Editing a minibinder against TusB

The target was the protein TusB, with this sequence: MSTLHIFSKPLAYYDSTQLENIIKDTDKVLLVGDACYAAKQYMQLNDSLLLLLEDAHARAIKLSLGQTLINYDEFVALTLSTNQSITW

The starting minibinder had this sequence: NPDLDIFRYVLTKQDIPLHRYVAHLLKKAGVKDFRIDEDGNLDAEPFDPVVIEVDGQPVTVTLQPDPDDPNVWRFTIETGGRVRIYLMRKRRQ

A model of the two together, with the target as the first chain:
Amino acid sequence: MSTLHIFSKPLAYYDSTQLENIIKDTDKVLLVGDACYAAKQYMQLNDSLLLLLEDAHARAIKLSLGQTLINYDEFVALTLSTNQSITW
Amino acid sequence: NPDLDIFRYVLTKQDIPLHRYVAHLLKKAGVKDFRIDEDGNLDAEPFDPVVIEVDGQPVTVTLQPDPDDPNVWRFTIETGGRVRIYLMRKRRQ
């Protein structure tokens, strides 16, 4: 079972211990909105991050190794390729 | 179909990225007059299944009132053996 986790807020908003217990290695993590500013911090939860292109570009985010931009078509495709999605 | 993988989810005001996702699909389906407000409530005309292209693949979308609650829209997204159903409240006038 694979889950797409969608985050829209900075990582400090959440309990990272709880997130580490919930997010599995087979899951996907997508950053949207203001979560994109905390992309470096989110790497502690998953070594491969997805960022929504429109949101990252609007915020002038510079990508690091292990971070990939996806567009809305890819976002839709990702929800269809995972068993479920959680918006945090 | 017993092989279908169905995921149902109720969209709320906290699901802004999914509101934009739904808006993206409605536009691709050719829906001209729709609105999704800040709470994720949807104002649109229902439509029968429409096939669109998403990331190079055929995807079927449908918008109909939920059979269990007439104040709720059932937005269905289907490809292969996967079905995503987003439940969205009707926008109040």
């Amino acid at each position: 079972m694979s889950t797409l986790h969608i985050f829209s807020k900075p990582l400090a908003y959440y309990d990272s211990t709880q997130l580490e217990n919930i997010i599995k290695d087979t899951d996907k993590v997508l950053l949207v909105g203001d979560a994109c500013y905390a992309a470096k911090q989110y790497m502690q939860l998953n070594d491969s991050l997805l960022l929504l292109l429109e949101d990252a570009h609007a915020r002038a985010i510079k990508l690091s190794l292990g971070q990939t931009l996806i567009n809305y078509d890819e976002f839709v495709a990702l929800t269809l390729s995972t068993n479920q999605s959680i918006t945090w | 179909n017993p092989d279908l993988d169905i995921f149902r989810y109720v969209l709320t005001k906290q699901d802004i990225p999914l509101h934009r996702y739904v808006a993206h699909l409605l536009k691709k389906a050719g829906v001209k007059d729709f609105r999704i407000d800040e709470d994720g409530n949807l104002d649109a005309e229902p439509f029968d299944p429409v096939v669109i292209e998403v990331d190079g693949q055929p995807v079927t979308v449908t918008l109909q009132p939920d059979p269990d609650d007439p104040n709720v829209w059932r937005f269905t997204i289907e490809t292969g053996g996967r079905v995503r159903i987003y439940l969205m409240r009707k926008r109040r006038q």

All structures and outcomes here are computed predictions, and none has been checked by experiment.

The first round made the edit T79S in the binder's sixth strand, where Thr79 rested against the target's Leu80. In the prediction, this rendered the binder stickier toward the target, and the variant became the template, the best design so far and the base for further edits. Ser79 still touched Leu80. The binder's Arg82 now leaned on that leucine too, while losing a hydrogen bond to the backbone of target Thr82, and its Arg84 gained one to the Leu80 backbone. Removing a methyl group may have given these arginines room to settle.

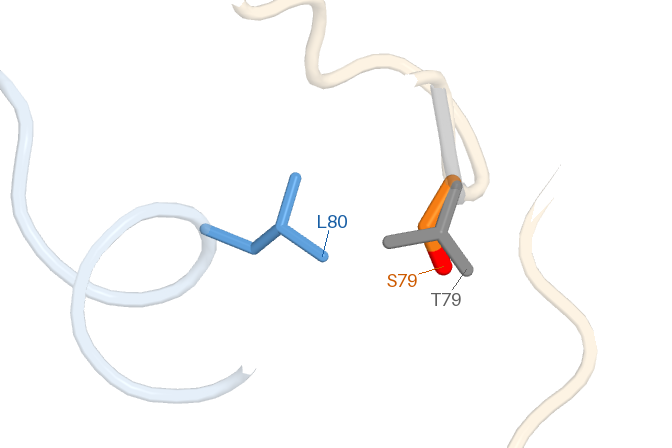
T79S beside target Leu80, with the old side chain in gray, the new one in orange and the target's residues in blue. These views use one predicted model apiece and draw its polar contacts as dashes; the text counts only contacts that most of the models share.

Next came H24Y in the binder's first helix, where His24 lay against the target's Tyr72 and hydrogen bonded to its Asp73. This variant was predicted to bind more tightly than the template and replaced it. Tyr24 kept both interactions and also reached target Val76, while the binder's Pro17 traded target Phe75 for contacts with Ile6 and Thr87. The larger ring probably covered more of the target helix without sacrificing a polar group for Asp73.

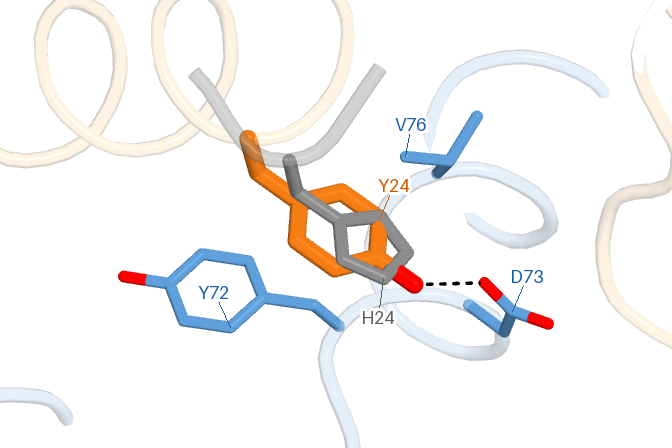
H24Y with target Tyr72, Asp73 and Val76.

The third round tried F7R in the binder's first strand, where Phe7 sat against the target's Gln84 and Ser85. The computed affinity improved, and the edit was carried forward. Arg7 formed a hydrogen bond to the backbone of target Asn83, and the binder's nearby Tyr9 gained one to the backbone of Ser85. This stretch of the target offered backbone groups to pair with, which may have suited a flexible polar residue better than a phenyl ring.

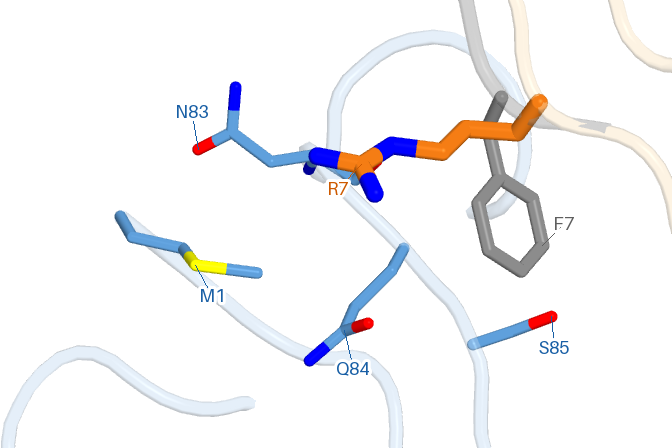
F7R with target Met1, Asn83, Gln84 and Ser85.

Back in the first helix, L25K replaced a binder leucine that touched the target's Val76. The binder with L25K was expected to bind far less avidly than the template, and the edit was dropped. The complex could not be modelled with confidence, so there were no reliable new contacts to read. A likely cause was the cost of pushing a charged group against a hydrophobic surface.

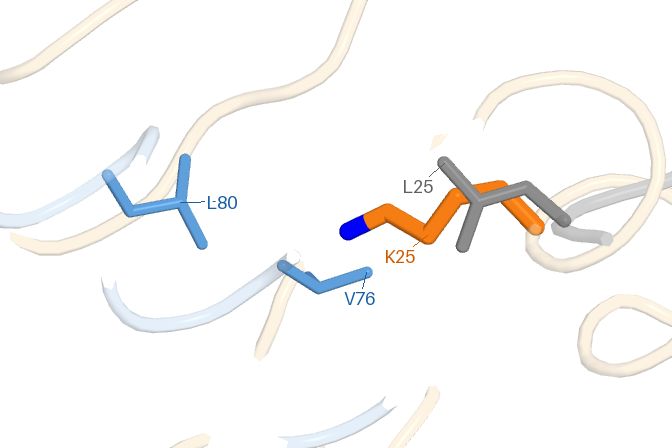
L25K with target Val76 and Leu80.

L25F swapped the same leucine beside target Val76 for an aromatic ring. As modelled, it made the binder much less sticky, so Leu25 stayed. Phe25 touched the target's Val76 and Leu80, but the binder shifted its position. Despite new contacts with target Ser8 and Thr87, its Tyr9 lost the bond to the Ser85 backbone and its Pro17 left Ile6 and Val32. Together with the lysine result, this suggested that position 25 needed a suitable size as well as a nonpolar surface.

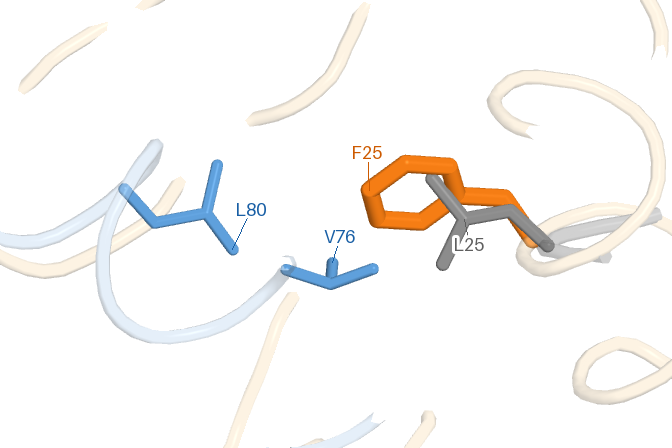
L25F with target Val76 and Leu80, showing the old binder laid onto the new pose.

The sixth round tested Y9E in the first strand, where the binder's Tyr9 hydrogen bonded to the backbone of target Ser85. The variant was predicted to bind less tightly than the template and was set aside. Glu9 still made a hydrogen bond to Ser85, though no longer to its backbone, and the binder's Tyr24 lost touch with target Val76. A shorter, charged side chain apparently could not stand in for the tyrosine.

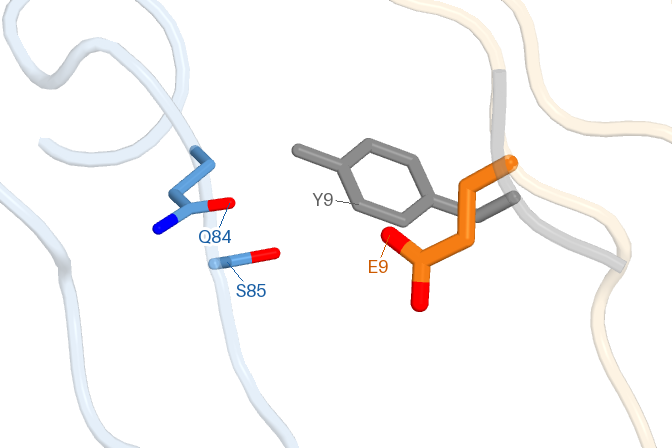
Y9E with target Gln84 and Ser85.

D55R reversed a charge in a binder loop. The binder's Asp55 made a backbone hydrogen bond to target Asp73, lay against Asp73 and Ala77, and sat close to the like charge of Glu74. The predicted affinity held steady, and the template was unchanged. Arg55 formed a salt bridge with Glu74 but gave up the backbone bond and the Ala77 contact, so gain and loss may have cancelled.

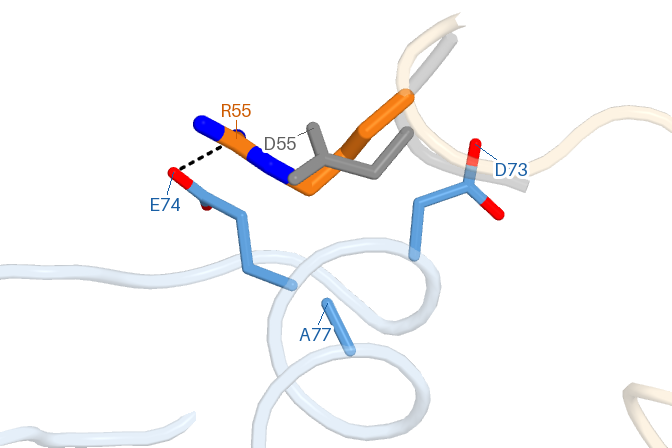
D55R with target Asp73, Glu74 and Ala77.

Another charge reversal, R7E, replaced the binder arginine that bonded to the backbone of target Asn83. This binder was expected to bind about as avidly as the template, which kept Arg7. Glu7 only grazed the target's Asn83 and Gln84. The arginine's hydrogen bond therefore seemed dispensable, and the earlier gain from F7R may have owed more to removing phenylalanine than to adding arginine.

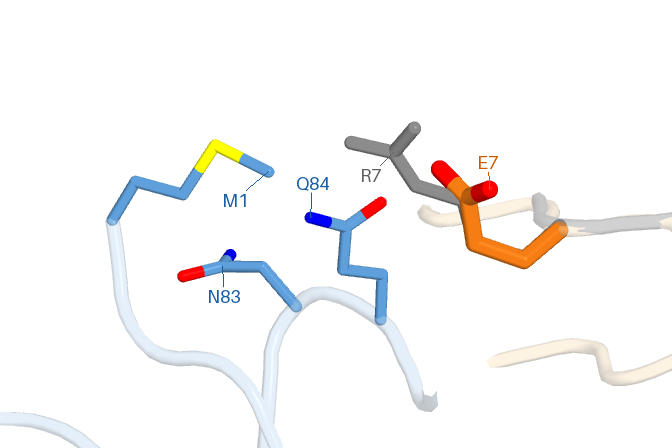
R7E with target Met1, Asn83 and Gln84.

Y9L put an aliphatic side chain in place of the binder's Tyr9, the partner of the target's Ser85 backbone. In the prediction it left the binder far less sticky, and it was not kept. Leu9 hardly reached Ser85, and new contacts from the binder's Asp15 and Leu18 did not compensate. Leucine probably lacked both the length and the polar tip needed here.

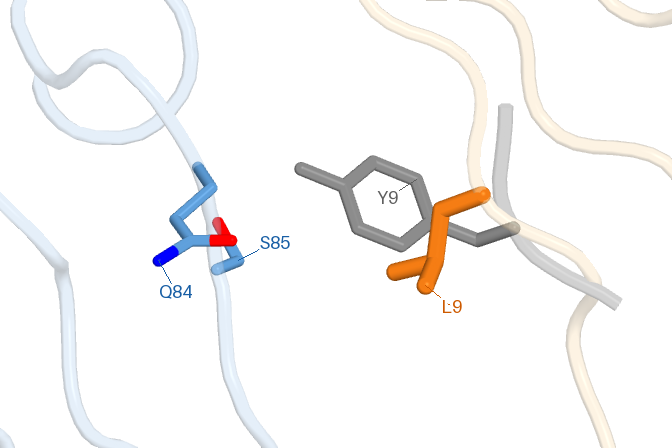
Y9L with target Gln84 and Ser85.

The tenth round, Y9F, removed only the hydroxyl through which the binder's Tyr9 bonded to target Ser85. The variant was predicted to bind far less tightly than the template, so tyrosine remained. Phe9 rested on the target's Gln84 and made no hydrogen bond. This pointed to the hydroxyl as the important part, and fitted the milder loss with glutamate, which had retained a hydrogen bond to Ser85.

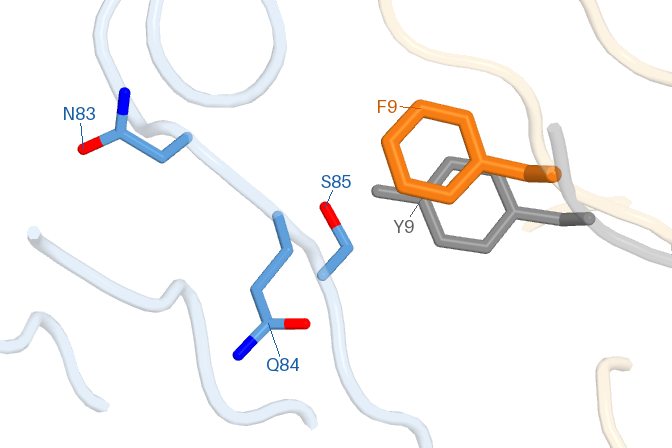
Y9F with target Asn83, Gln84 and Ser85.

R84K changed the binder's seventh strand, where Arg84 lay on target Leu80 and hydrogen bonded to the target backbone at Thr79, Leu80 and Thr82. The computed affinity declined sharply, and the edit was discarded. Lys84 touched the target's Thr79 and Leu80 and bonded to its backbone at Thr79, Thr82 and Asn83. The bond to Leu80 was gone, however, as was the one from binder Tyr9 to Ser85. Backbone carbonyls are left exposed where a helix ends, and arginine's broad, flat tip likely matched their arrangement better than lysine's amine.

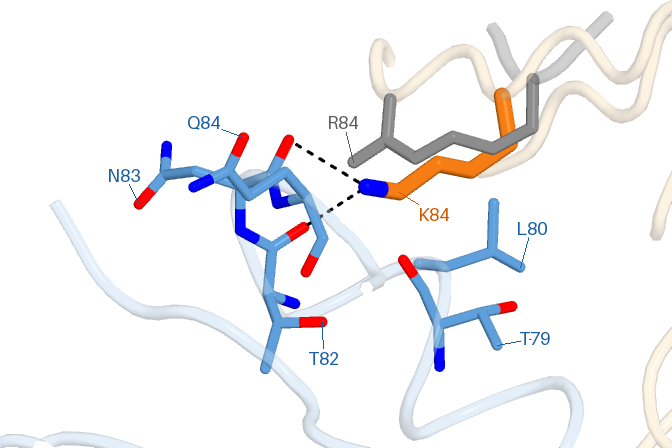
R84K with target Thr79, Leu80, Thr82, Asn83 and Gln84.

D55N neutralized the binder's loop aspartate, which touched target Asp73 and Ala77 near the negative Glu74. The resulting binder was expected to bind about as avidly as the template and did not replace it. Asn55 preserved those contacts and the backbone hydrogen bond to Asp73. Since neither removing nor reversing the charge helped, repulsion from Glu74 was probably minor.

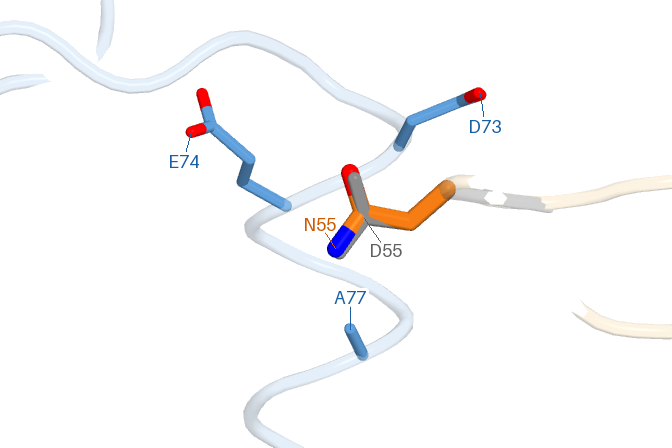
D55N with target Asp73, Glu74 and Ala77.

R7Q placed a neutral amide where the binder's Arg7 bonded to the backbone of target Asn83. The modelled binder was no more or less sticky, and Arg7 stayed. Gln7 hydrogen bonded to the target backbone at Thr82 and Asn83. With positive, negative and neutral polar residues faring alike, charge appeared to matter little at this position.

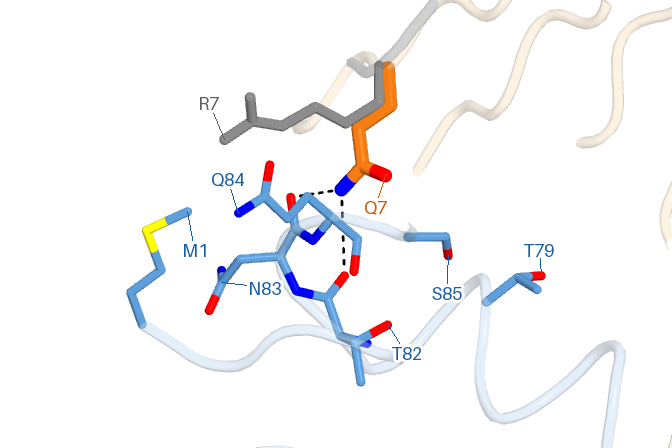
R7Q with target residues including Thr82, Asn83, Gln84 and Ser85.

The fourteenth round made Y24L in the first helix, where the binder's Tyr24 covered target Tyr72 and Val76 and hydrogen bonded to Asp73. This variant was predicted to bind much less tightly than the template and was dropped. Leu24 held on to Tyr72 alone, and the binder's Pro17 lost contact with target Thr87. Histidine and tyrosine had each offered a flat ring and a partner for Asp73, and losing those features plausibly explained the fall.

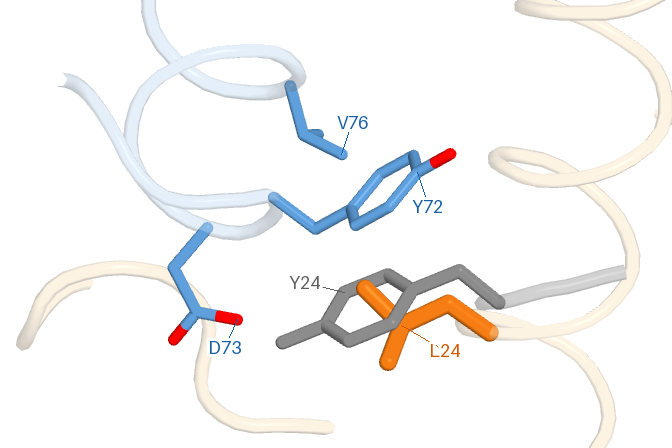
Y24L with target Tyr72, Asp73 and Val76.

R84M put a long, uncharged side chain in place of the binder arginine that bonded to the target backbone at Thr79, Leu80 and Thr82. The predicted affinity declined, and the template kept Arg84. Met84 nestled against the target's Thr79 and Leu80 without hydrogen bonds, while the binder's Arg82 picked up a bond to the Thr82 backbone. Arginine again seemed the best match for this site, although the contacts did not clearly explain why methionine cost less than lysine.

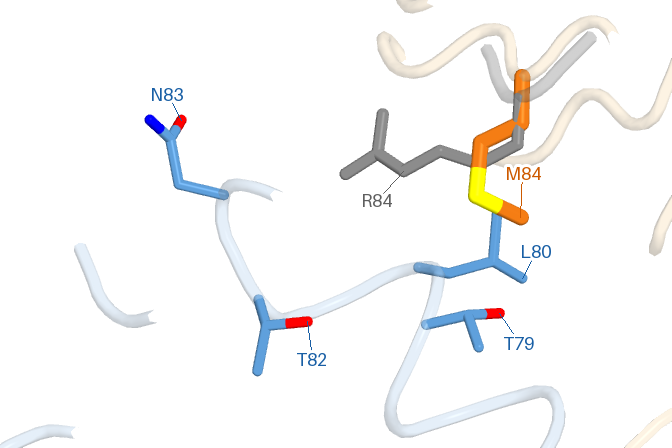
R84M with target Thr79, Leu80, Thr82 and Asn83.

K28R altered the binder's first helix, where Lys28 formed a salt bridge with target Asp73. The binder with K28R was expected to bind about as avidly as the template, so the edit was not adopted. Arg28 made the same salt bridge, suggesting that either positive side chain could serve here.

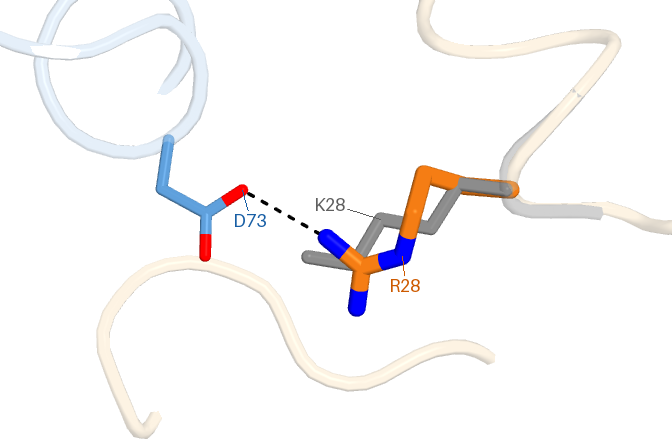
K28R with target Asp73.

R82K made the opposite swap in the seventh strand, where the binder's Arg82 leaned on target Leu80. It left the predicted stickiness about the same, and the template stood. Lys82 kept that contact and added a hydrogen bond to the Leu80 backbone. The extra bond may have been worth little more than the bonds to water it would replace.

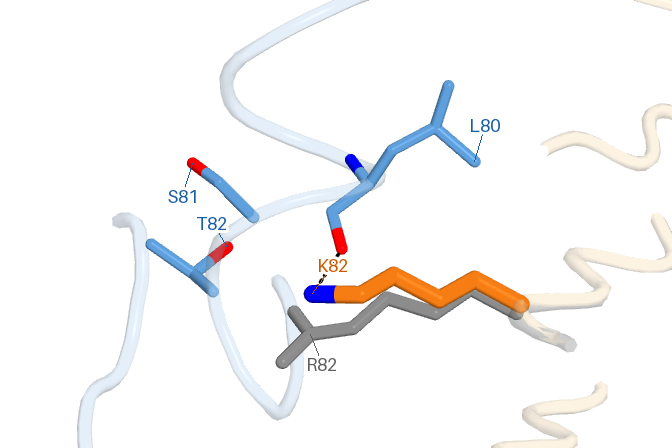
R82K with target Leu80, Ser81 and Thr82.

The best design overall carried T79S, H24Y and F7R. It was predicted to bind far better than the starting design, with a confidently modelled interface, and had this sequence: NPDLDIRRYVLTKQDIPLHRYVAYLLKKAGVKDFRIDEDGNLDAEPFDPVVIEVDGQPVTVTLQPDPDDPNVWRFTIESGGRVRIYLMRKRRQ

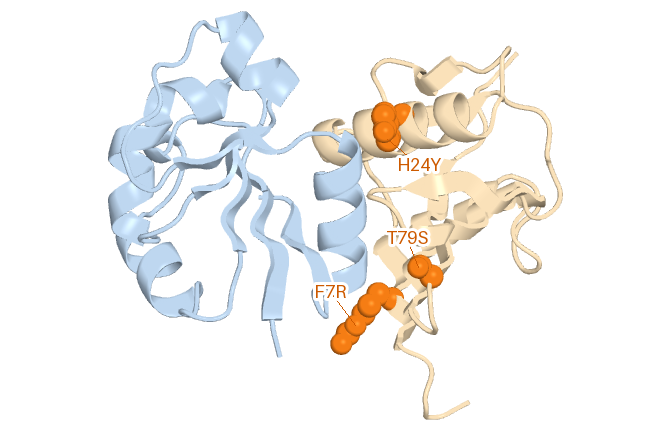
The whole final complex, with the target in pale blue, the binder in pale orange and the side chains that differ from the start as orange spheres.

The predictions favored a binder that covered the nonpolar face of the target helix from Tyr72 to Leu80 and supplied hydrogen bonds to the backbone just beyond it. Among the binder positions tested, 9, 24, 25 and 84 carried the interface. Position 9 needed tyrosine, with its hydroxyl reaching the backbone of target Ser85. Position 24 did best with tyrosine, a ring that spanned target Tyr72 and Val76 while bonding to Asp73. Position 25 favored a medium hydrophobic residue, leucine, against Val76, and position 84 favored arginine at the end of the target helix. The binder's Pro17 and Tyr21 added hydrophobic contact and its Arg20 paired with the target's Glu54 and Asp55, but these were never edited.

Elsewhere on the binder, the predictions preferred serine to threonine at 79 and a polar residue to phenylalanine at 7. They accepted lysine or arginine at 28 and 82 and were indifferent to the charges tried at 55. The changes to avoid were lysine or a bulky ring at 25, loss of the hydroxyl at 9, loss of the polar ring at 24, and replacement of Arg84, even by a residue as similar as lysine.